The starting design is an antibody Fv directed at a bacterial Peptidase M15A C-terminal domain-containing protein. All structures and binding outcomes described here are computed predictions, and none has been measured experimentally.

Target sequence: MDIINDIELTEYFSLREFECPCCRRVMLSPDLLARLNHLRMVINKPIYINSGYRCPEENHRVGGVPGSYHLQGMAVDIHVKDFLLFDLLLFAQEIGFNGIGYYEKRNFLHLDIRPGQKRVWKGSKLIGY

Starting design: VH: EVQLVQSGAEVKKPGESLKISCKGSGYNFNDYYVGWVRQMPGKGLEWMGDIDPQYSLTTYSEKFKVQVTISADKSISTAYLQWSSLKASDTAMYYCARLMQEGPDYWLPVFEYWGQGTLVTVSS VL: DIVMTQTPLSLSVTPGQPASISCRSSQSLENRDEDDLLHWYLQKPGQSPQLLIYKASERFSGVPDRFSGSGSGTDFTLKISRVEAEDVGVYYCSQGTNGLITFGQGTKVEIK

Co-folded model of the target and the binder:
Amino acid sequence: MDIINDIELTEYFSLREFECPCCRRVMLSPDLLARLNHLRMVINKPIYINSGYRCPEENHRVGGVPGSYHLQGMAVDIHVKDFLLFDLLLFAQEIGFNGIGYYEKRNFLHLDIRPGQKRVWKGSKLIGY
Amino acid sequence: EVQLVQSGAEVKKPGESLKISCKGSGYNFNDYYVGWVRQMPGKGLEWMGDIDPQYSLTTYSEKFKVQVTISADKSISTAYLQWSSLKASDTAMYYCARLMQEGPDYWLPVFEYWGQGTLVTVSS
Amino acid sequence: DIVMTQTPLSLSVTPGQPASISCRSSQSLENRDEDDLLHWYLQKPGQSPQLLIYKASERFSGVPDRFSGSGSGTDFTLKISRVEAEDVGVYYCSQGTNGLITFGQGTKVEIK
């Protein structure tokens, strides 16, 4: 098995966890990683990366919007096993992610470091910040 | 008011090039995919492809990916559909349409607002 | 490619009576959020298509409540509870699973 992006970034994350499944390329903002690492330390439970960097083809395929921050390595979709998603949302807000998408049916959060106004959403509705 | 305004009808001969346009207004053009749909005379609708105008990132239907070029100029809020060499079989109505967004992170493969259409006629 | 099959292909309706159009897909249309990515459009004579229903059952803004969508997986239905003269035209279903969009062949609705 080829080992690509198998680089330890912190005690909790390797670069491979953030690669695009379509092409295995990866981009990851150091600021995003730092905030995610902080979240991991606070909740003291493993964070599973559903999606990190997305190439344009992958972004379109999975329903990512034009200019998605996943295209720039500035966003990550995550879940935590045996952890109430709403509690995870509250921790993420306290850490200070700039965009937070709450996807209850699929049990994951979108977290990003977008510039400008901070926001939290569920579907098309803004629900916080 | 969201509007998509397309360039006027075209009458062309086989082998000629053509570039038709779709100008969006009443919204932030760069935040939405714009798609192109073909309707041959008396026939149904066919998705041709779409574009992320912010980064000029395109997705094509397999049928159309070698036949047309989709592009955009985000500085003037305009998407384009282009042929390098028209064929008589390209005679059709061509629509642009804006794809729907569901919140700041998610789009849906559904055409929310449509242009008025551009009739392209290719005959000797 | 996911094939979309509409039935009937043509429908004549007495004004005020209900109408029903079926759309079947060759594969399940459920997306990653368990929404069914099945949509309905109306193309009135001489006009561009207009969106009626998205995600199987969500009515688009400004669409009268006499239009309703139902179904899941591979079988979907558009219903018009009381057909009016302005409802004539060709109805299309569409899907966009994995971002690749296909349309049904259309159902022509006429007033008799």

Numbering is sequential along each chain. Binder residues are marked VH or VL, and unmarked residues belong to the target.

VH Tyr33 and CDR-H2 gather around His60, in a target helix, and the following loop through Pro66. CDR-H3 forms backbone hydrogen bonds with Gly63 and Val65 in that loop and reaches the strand residues His110 and Trp121. Aspartates in CDR-L1 form salt bridges with Lys105 and Arg106. Each round alters the parent sequence, meaning the best design so far.

## Round 1: VH Asp105→Glu

In CDR-H3, VH Asp105 hydrogen-bonds to Tyr103, His110 and the Val65 backbone, rests against Trp121, and lies near the like-charged Asp77. Relative to the parent sequence, the Glu variant is predicted to bind far better, and it is carried forward.

The pose shifts, and the glutamate forms a salt bridge with Arg114 and hydrogen bonds with Ser68 and the Tyr69 backbone, while retaining the Val65 bond. One extra methylene appears to bring the carboxylate to better partners, despite the nearby Asp112.

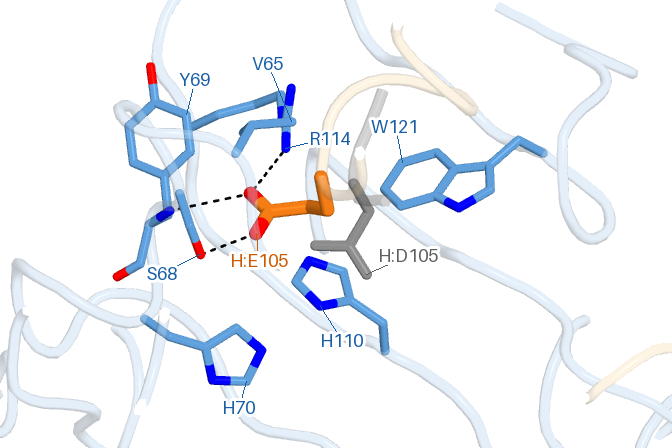
VH Asp105→Glu, with the old side chain in gray, the new one in orange, and target residues including Ser68, Tyr69 and Arg114 in blue. The close-ups each come from a single predicted structure, whose polar contacts are dashed; the text follows the consensus of the predictions, so the two can differ.

## Round 2: VH Asp52→Trp

VH Asp52, in CDR-H2, lies against Pro66. By the model's reckoning, the Trp variant is a weaker binder than the parent sequence.

The indole touches Pro56, His60, Pro66 and Leu71, but other contacts disappear, including that of VH Tyr55 with Leu71. The ring may gain its surface at its neighbors' expense.

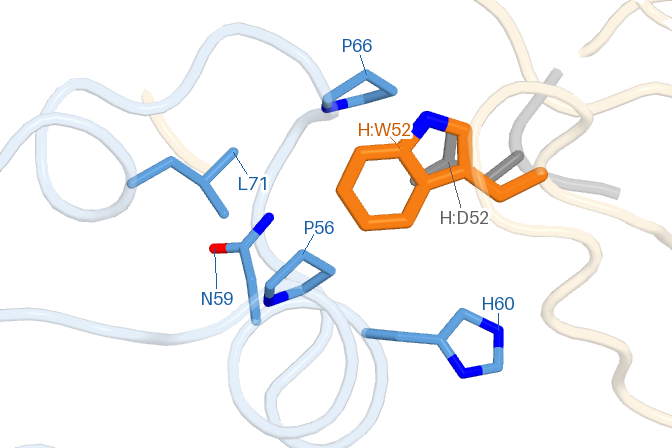
VH Asp52→Trp with Pro56, His60, Pro66 and Leu71.

## Round 3: VH Leu57→Glu

VH Leu57, also in CDR-H2, meets the helix at Pro56, Glu57 and His60. The substitution is predicted to leave binding about unchanged and is not kept.

The glutamate retains only Pro56, while VH Asp50 picks up His60, which may compensate.

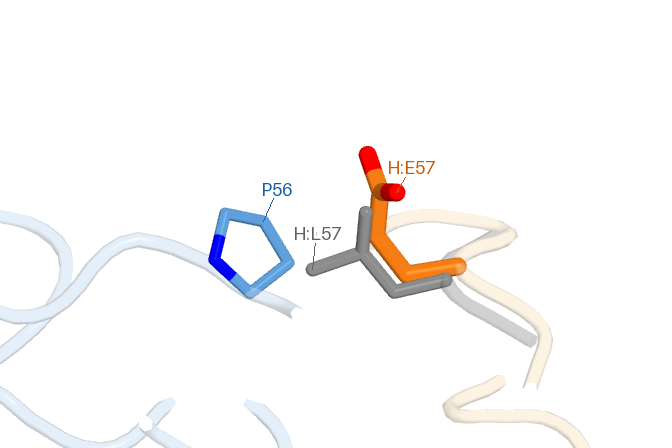
VH Leu57→Glu beside Pro56, with the old binder superposed on the new pose.

## Round 4: VH Tyr33→Asp

In CDR-H1, VH Tyr33 rests on His60 and Pro66 and hydrogen-bonds to the Gly64 backbone. Aspartate here strongly disfavors predicted binding.

The variant cannot be placed reliably, so its contacts are unknown. Loss of the aromatic surface is a plausible cause.

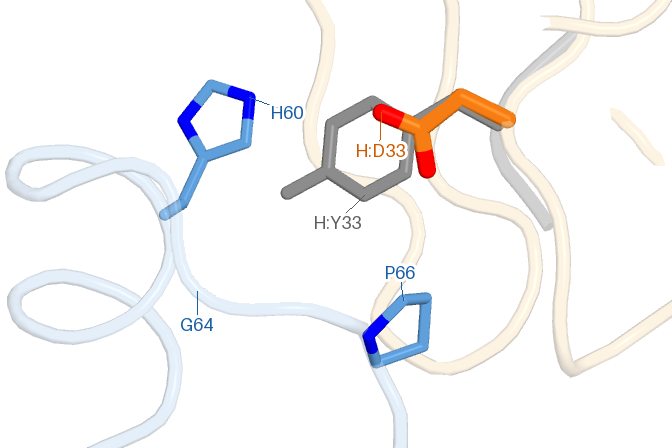
VH Tyr33→Asp overlaid on the earlier design's pose, with His60, Gly64 and Pro66.

## Round 5: VH Thr59→His

VH Thr59 of CDR-H2 hydrogen-bonds to His60. Compared with the parent sequence, the His variant is expected to bind less well.

The imidazole bonds to the Pro56 backbone and touches Glu57 and His60, but the original hydrogen bond is gone and VH Leu57 leaves His60. A small hydroxyl-bearing residue may fit this spot better.

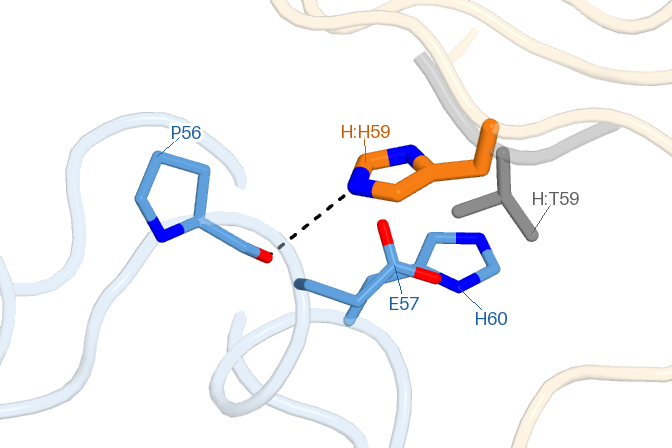
VH Thr59→His with Pro56, Glu57 and His60, the old binder superposed on the new pose.

## Round 6: VL Glu58→Trp

VL Glu58, in CDR-L2, forms a salt bridge with Lys125. The model rates the Trp variant about as good a binder as the parent sequence, which is retained.

Tryptophan finds no stable target contact, suggesting that the lost salt bridge contributes little.

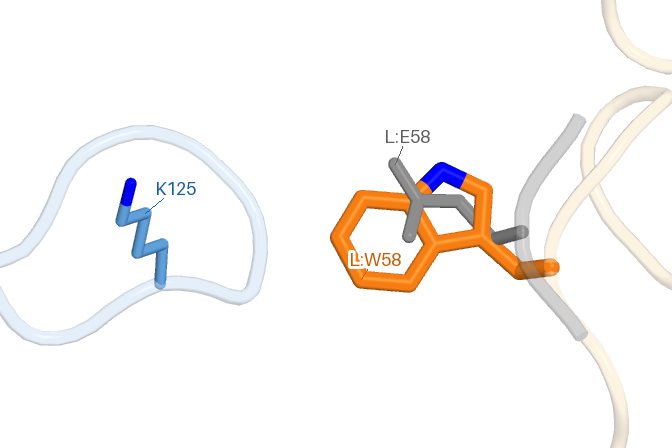
VL Glu58→Trp with Lys125.

## Round 7: VH Tyr33→Trp

This substitution enlarges the ring that lies on His60 and Pro66 and removes the hydroxyl of the tyrosine bonded to Gly64. It is predicted to weaken binding greatly.

Tryptophan keeps only His60, and VH Gln54 and VH Tyr55 now touch Pro66. Aromatic character alone seems insufficient, and the ring's shape probably matters.

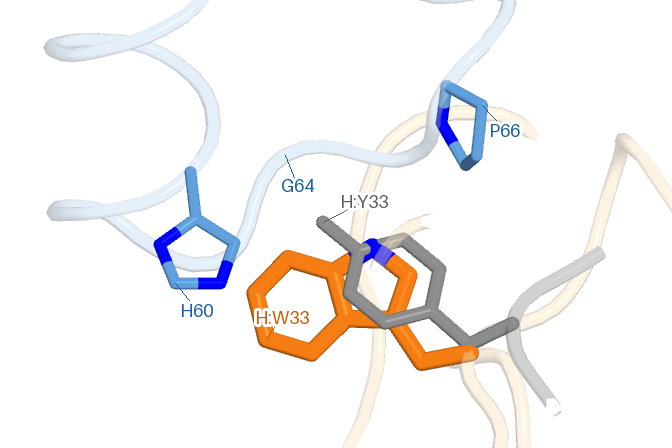
VH Tyr33→Trp with His60, Gly64 and Pro66.

## Round 8: VH Glu102→Leu

VH Glu102 of CDR-H3 touches the loop residues Gly123 and Ser124. Leucine at this position disfavors modelled binding.

It keeps Ser124 but loses Gly123, and VH Pro104 parts from Arg114. This polar stretch may offer little to a hydrophobic side chain.

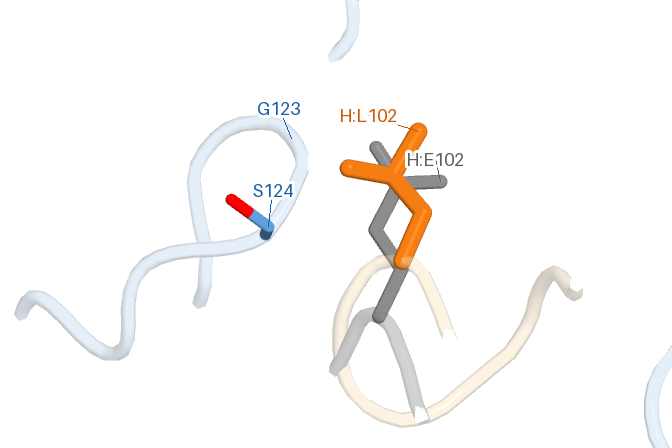
VH Glu102→Leu with Gly123 and Ser124.

## Round 9: VH Asp52→Met

Methionine replaces the short acidic side chain beside Pro66. Relative to the parent sequence, this variant is predicted to bind far worse.

The Pro66 contact persists, but contacts around His60 rearrange and VH Glu105 loses its bond to Tyr69. Together with round 2, this suggests a preference for a small polar residue, although the contacts do not explain the size of the loss.

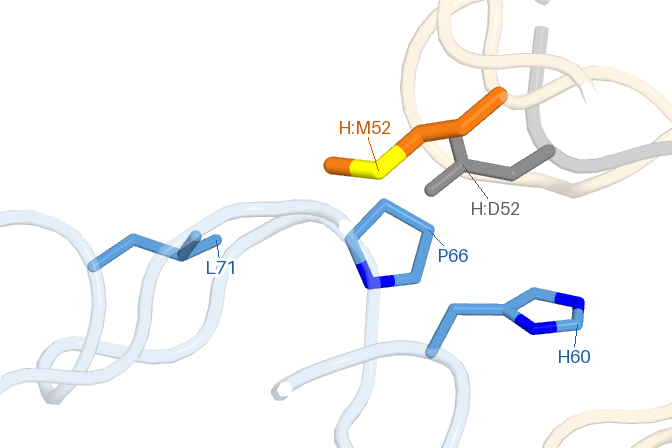
VH Asp52→Met with His60, Pro66 and Leu71.

## Round 10: VH Leu57→Val

Valine shortens the side chain that spans Pro56, Glu57 and His60. By the model's reckoning, the variant binds about as well as the parent sequence, and it is not adopted.

Valine gives up His60, which VH Asp50 again engages. As in round 3, the position appears tolerant.

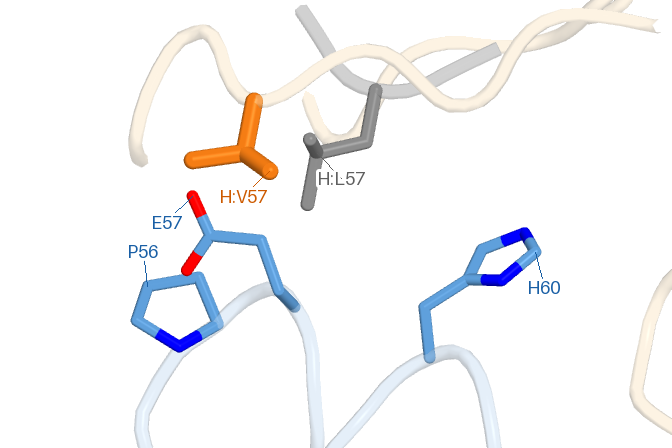
VH Leu57→Val with Pro56, Glu57 and His60.

## Round 11: VH Trp107→Arg

VH Trp107, in CDR-H3, lies against Gly63 and shares a backbone hydrogen bond with it. Arginine is predicted to strengthen binding greatly and enters the parent sequence.

It preserves both contacts and adds hydrogen bonds to the backbones of His60 and Gly64. VH Thr58 also gains a bond to His60, while VH Tyr33 loses its bond to Gly64. The guanidinium's multiple donors probably suit the accessible carbonyls where the helix gives way to a glycine-rich loop.

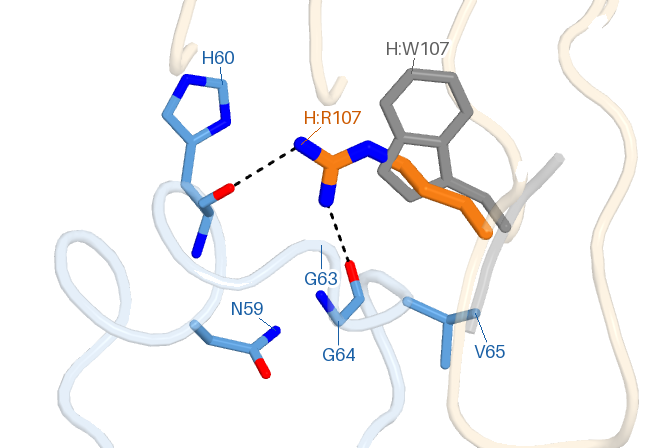
VH Trp107→Arg with His60, Gly63 and Gly64.

## Round 12: VH Tyr106→Glu

The adjacent VH Tyr106 hydrogen-bonds to Arg54 and Asp77 and touches Gly63, Gly64 and Tyr103. Glutamate here favors predicted binding and is carried forward.

Of those partners it keeps only Tyr103, but it gains a salt bridge with the target's Arg106. Pairing with this basic residue seems to outweigh the lost contacts, which include the bridge from VL Asp35 to Lys105.

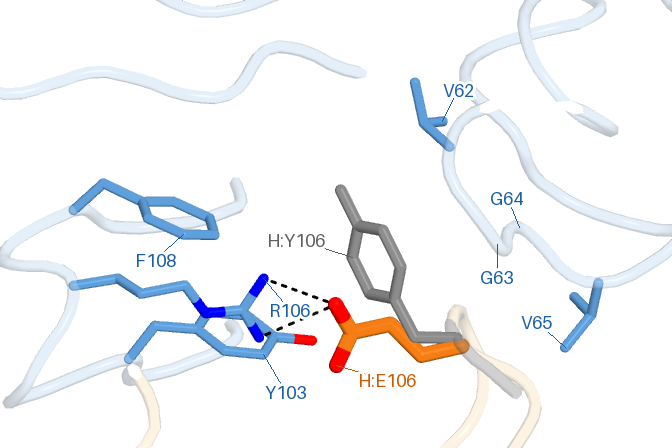
VH Tyr106→Glu with Gly63, Gly64, Tyr103 and Arg106.

## Round 13: VL Arg32→Gln

VL Arg32 of CDR-L1 only grazes Lys105 and Arg106. The Gln variant is expected to bind much like the parent sequence and is not kept.

Glutamine settles against Arg106, but this contact and the removal of a positive charge apparently matter little.

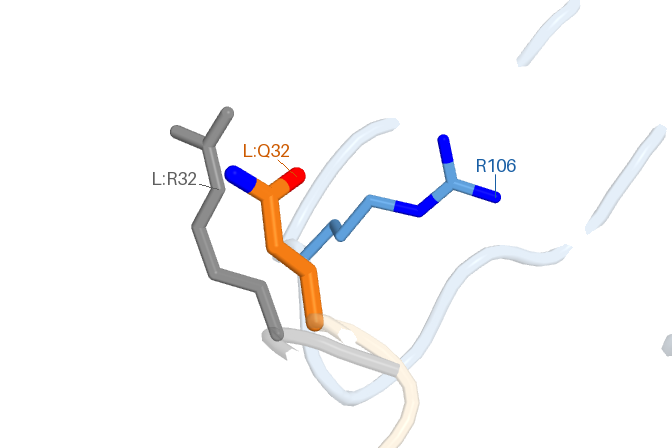
VL Arg32→Gln with Arg106.

## Round 14: VH Glu105→Met

VH Glu105 pairs with Arg114 and hydrogen-bonds to Ser68 and the Tyr69 backbone. The model makes the Met variant a far weaker binder than the parent sequence.

Methionine keeps the Val65 backbone bond and still fits against Ser68, His110 and Trp121, but loses all three of those polar interactions. This points to the carboxylate as the main contributor.

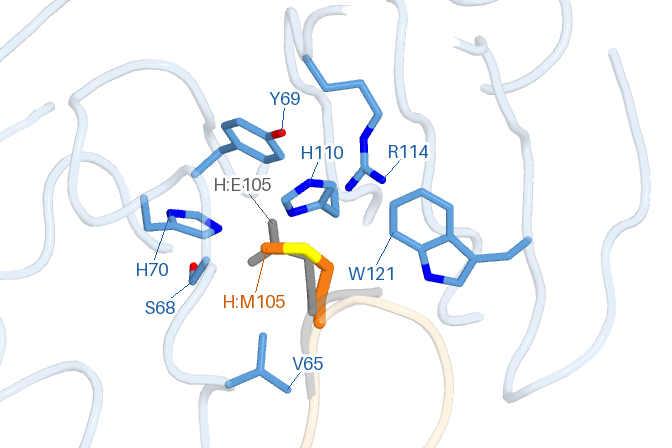
VH Glu105→Met with Ser68, Tyr69, His110, Arg114 and Trp121.

## Round 15: VH Tyr32→Phe

VH Tyr32, in CDR-H1, makes marginal contact with Pro66. Removing its hydroxyl is predicted to leave binding essentially unchanged, and the parent sequence stands.

Phenylalanine is equally peripheral, which probably explains the tolerance, although VH Thr58 loses its bond to His60.

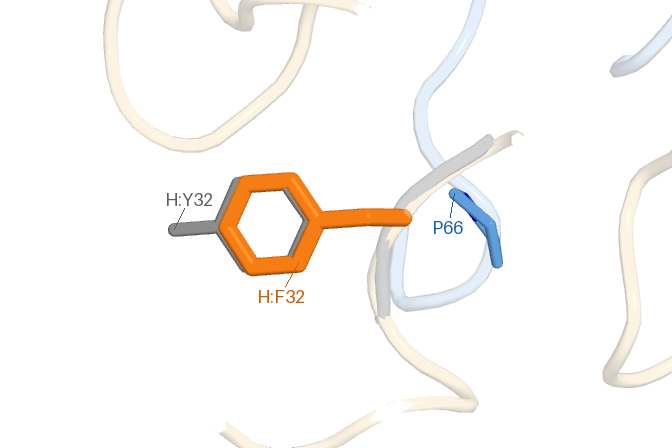
VH Tyr32→Phe with Pro66.

## Round 16: VH Arg107→Ser

VH Arg107 hydrogen-bonds to the backbones of His60, Gly63 and Gly64. Serine in its place strongly disfavors computed binding.

It retains the Gly63 bond and touches Val65, but loses the other two bonds, and several neighboring contacts with His60 change. Serine is presumably too short to bridge helix and loop.

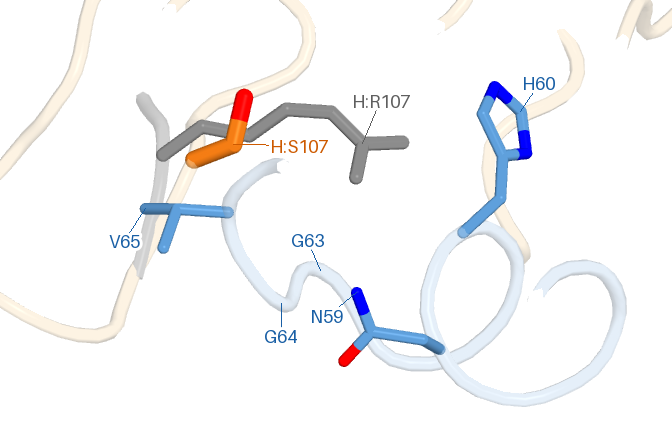
VH Arg107→Ser with His60, Gly63, Gly64 and Val65.

## Round 17: VH Tyr33→Phe

In the current parent sequence, VH Tyr33 hydrogen-bonds to His60 while resting on it and on Pro66. The Phe variant is predicted to bind more weakly.

The ring contacts survive, but His60 loses its bonds to this position and to VH Thr58. Because the latter also disappears in round 15 without evident cost, the missing hydroxyl is the likelier cause.

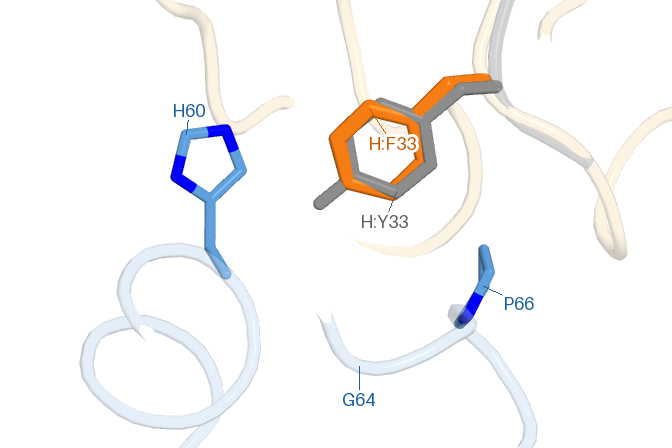
VH Tyr33→Phe with His60, Gly64 and Pro66.

## Final design and target preferences

The best design carries VH Asp105→Glu/Tyr106→Glu/Trp107→Arg. It is predicted to bind far better than the starting design, through a confidently modelled interface.

Final sequence: VH: EVQLVQSGAEVKKPGESLKISCKGSGYNFNDYYVGWVRQMPGKGLEWMGDIDPQYSLTTYSEKFKVQVTISADKSISTAYLQWSSLKASDTAMYYCARLMQEGPEERLPVFEYWGQGTLVTVSS VL: DIVMTQTPLSLSVTPGQPASISCRSSQSLENRDEDDLLHWYLQKPGQSPQLLIYKASERFSGVPDRFSGSGSGTDFTLKISRVEAEDVGVYYCSQGTNGLITFGQGTKVEIK

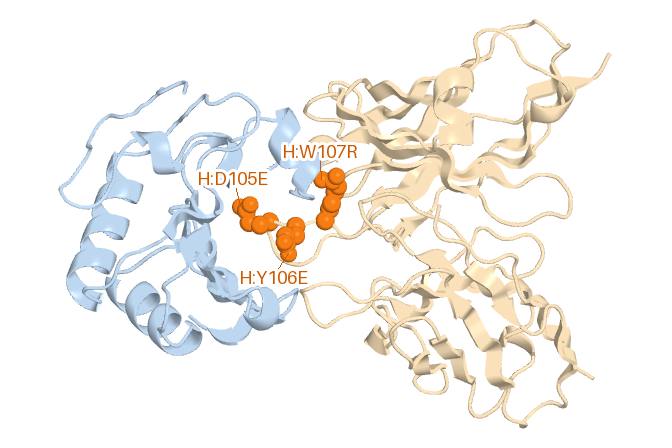
The final complex, with the target in pale blue, the binder in pale orange and the substituted side chains as orange spheres.

The predictions favor three consecutive charged residues in CDR-H3, each matched to its partners. VH 105 needs a carboxylate with enough reach for Ser68, Tyr69 and Arg114. VH 106 benefits from an acid facing Arg106, and VH 107 from a long hydrogen-bond donor for the His60 and Gly64 backbones. Around His60 and Pro66, the model prefers tyrosine at VH 33, apparently for both ring and hydroxyl, and small polar residues at VH 52 and VH 59.

VH 32, VH 57, VL 32 and VL 58 accept the substitutions tried with little predicted effect. The predictions argue against replacing VH Tyr33, removing the charge at VH 105, putting a short residue at VH 107, adding bulk at VH 52 or VH 59, or placing a hydrophobic residue such as leucine at VH 102.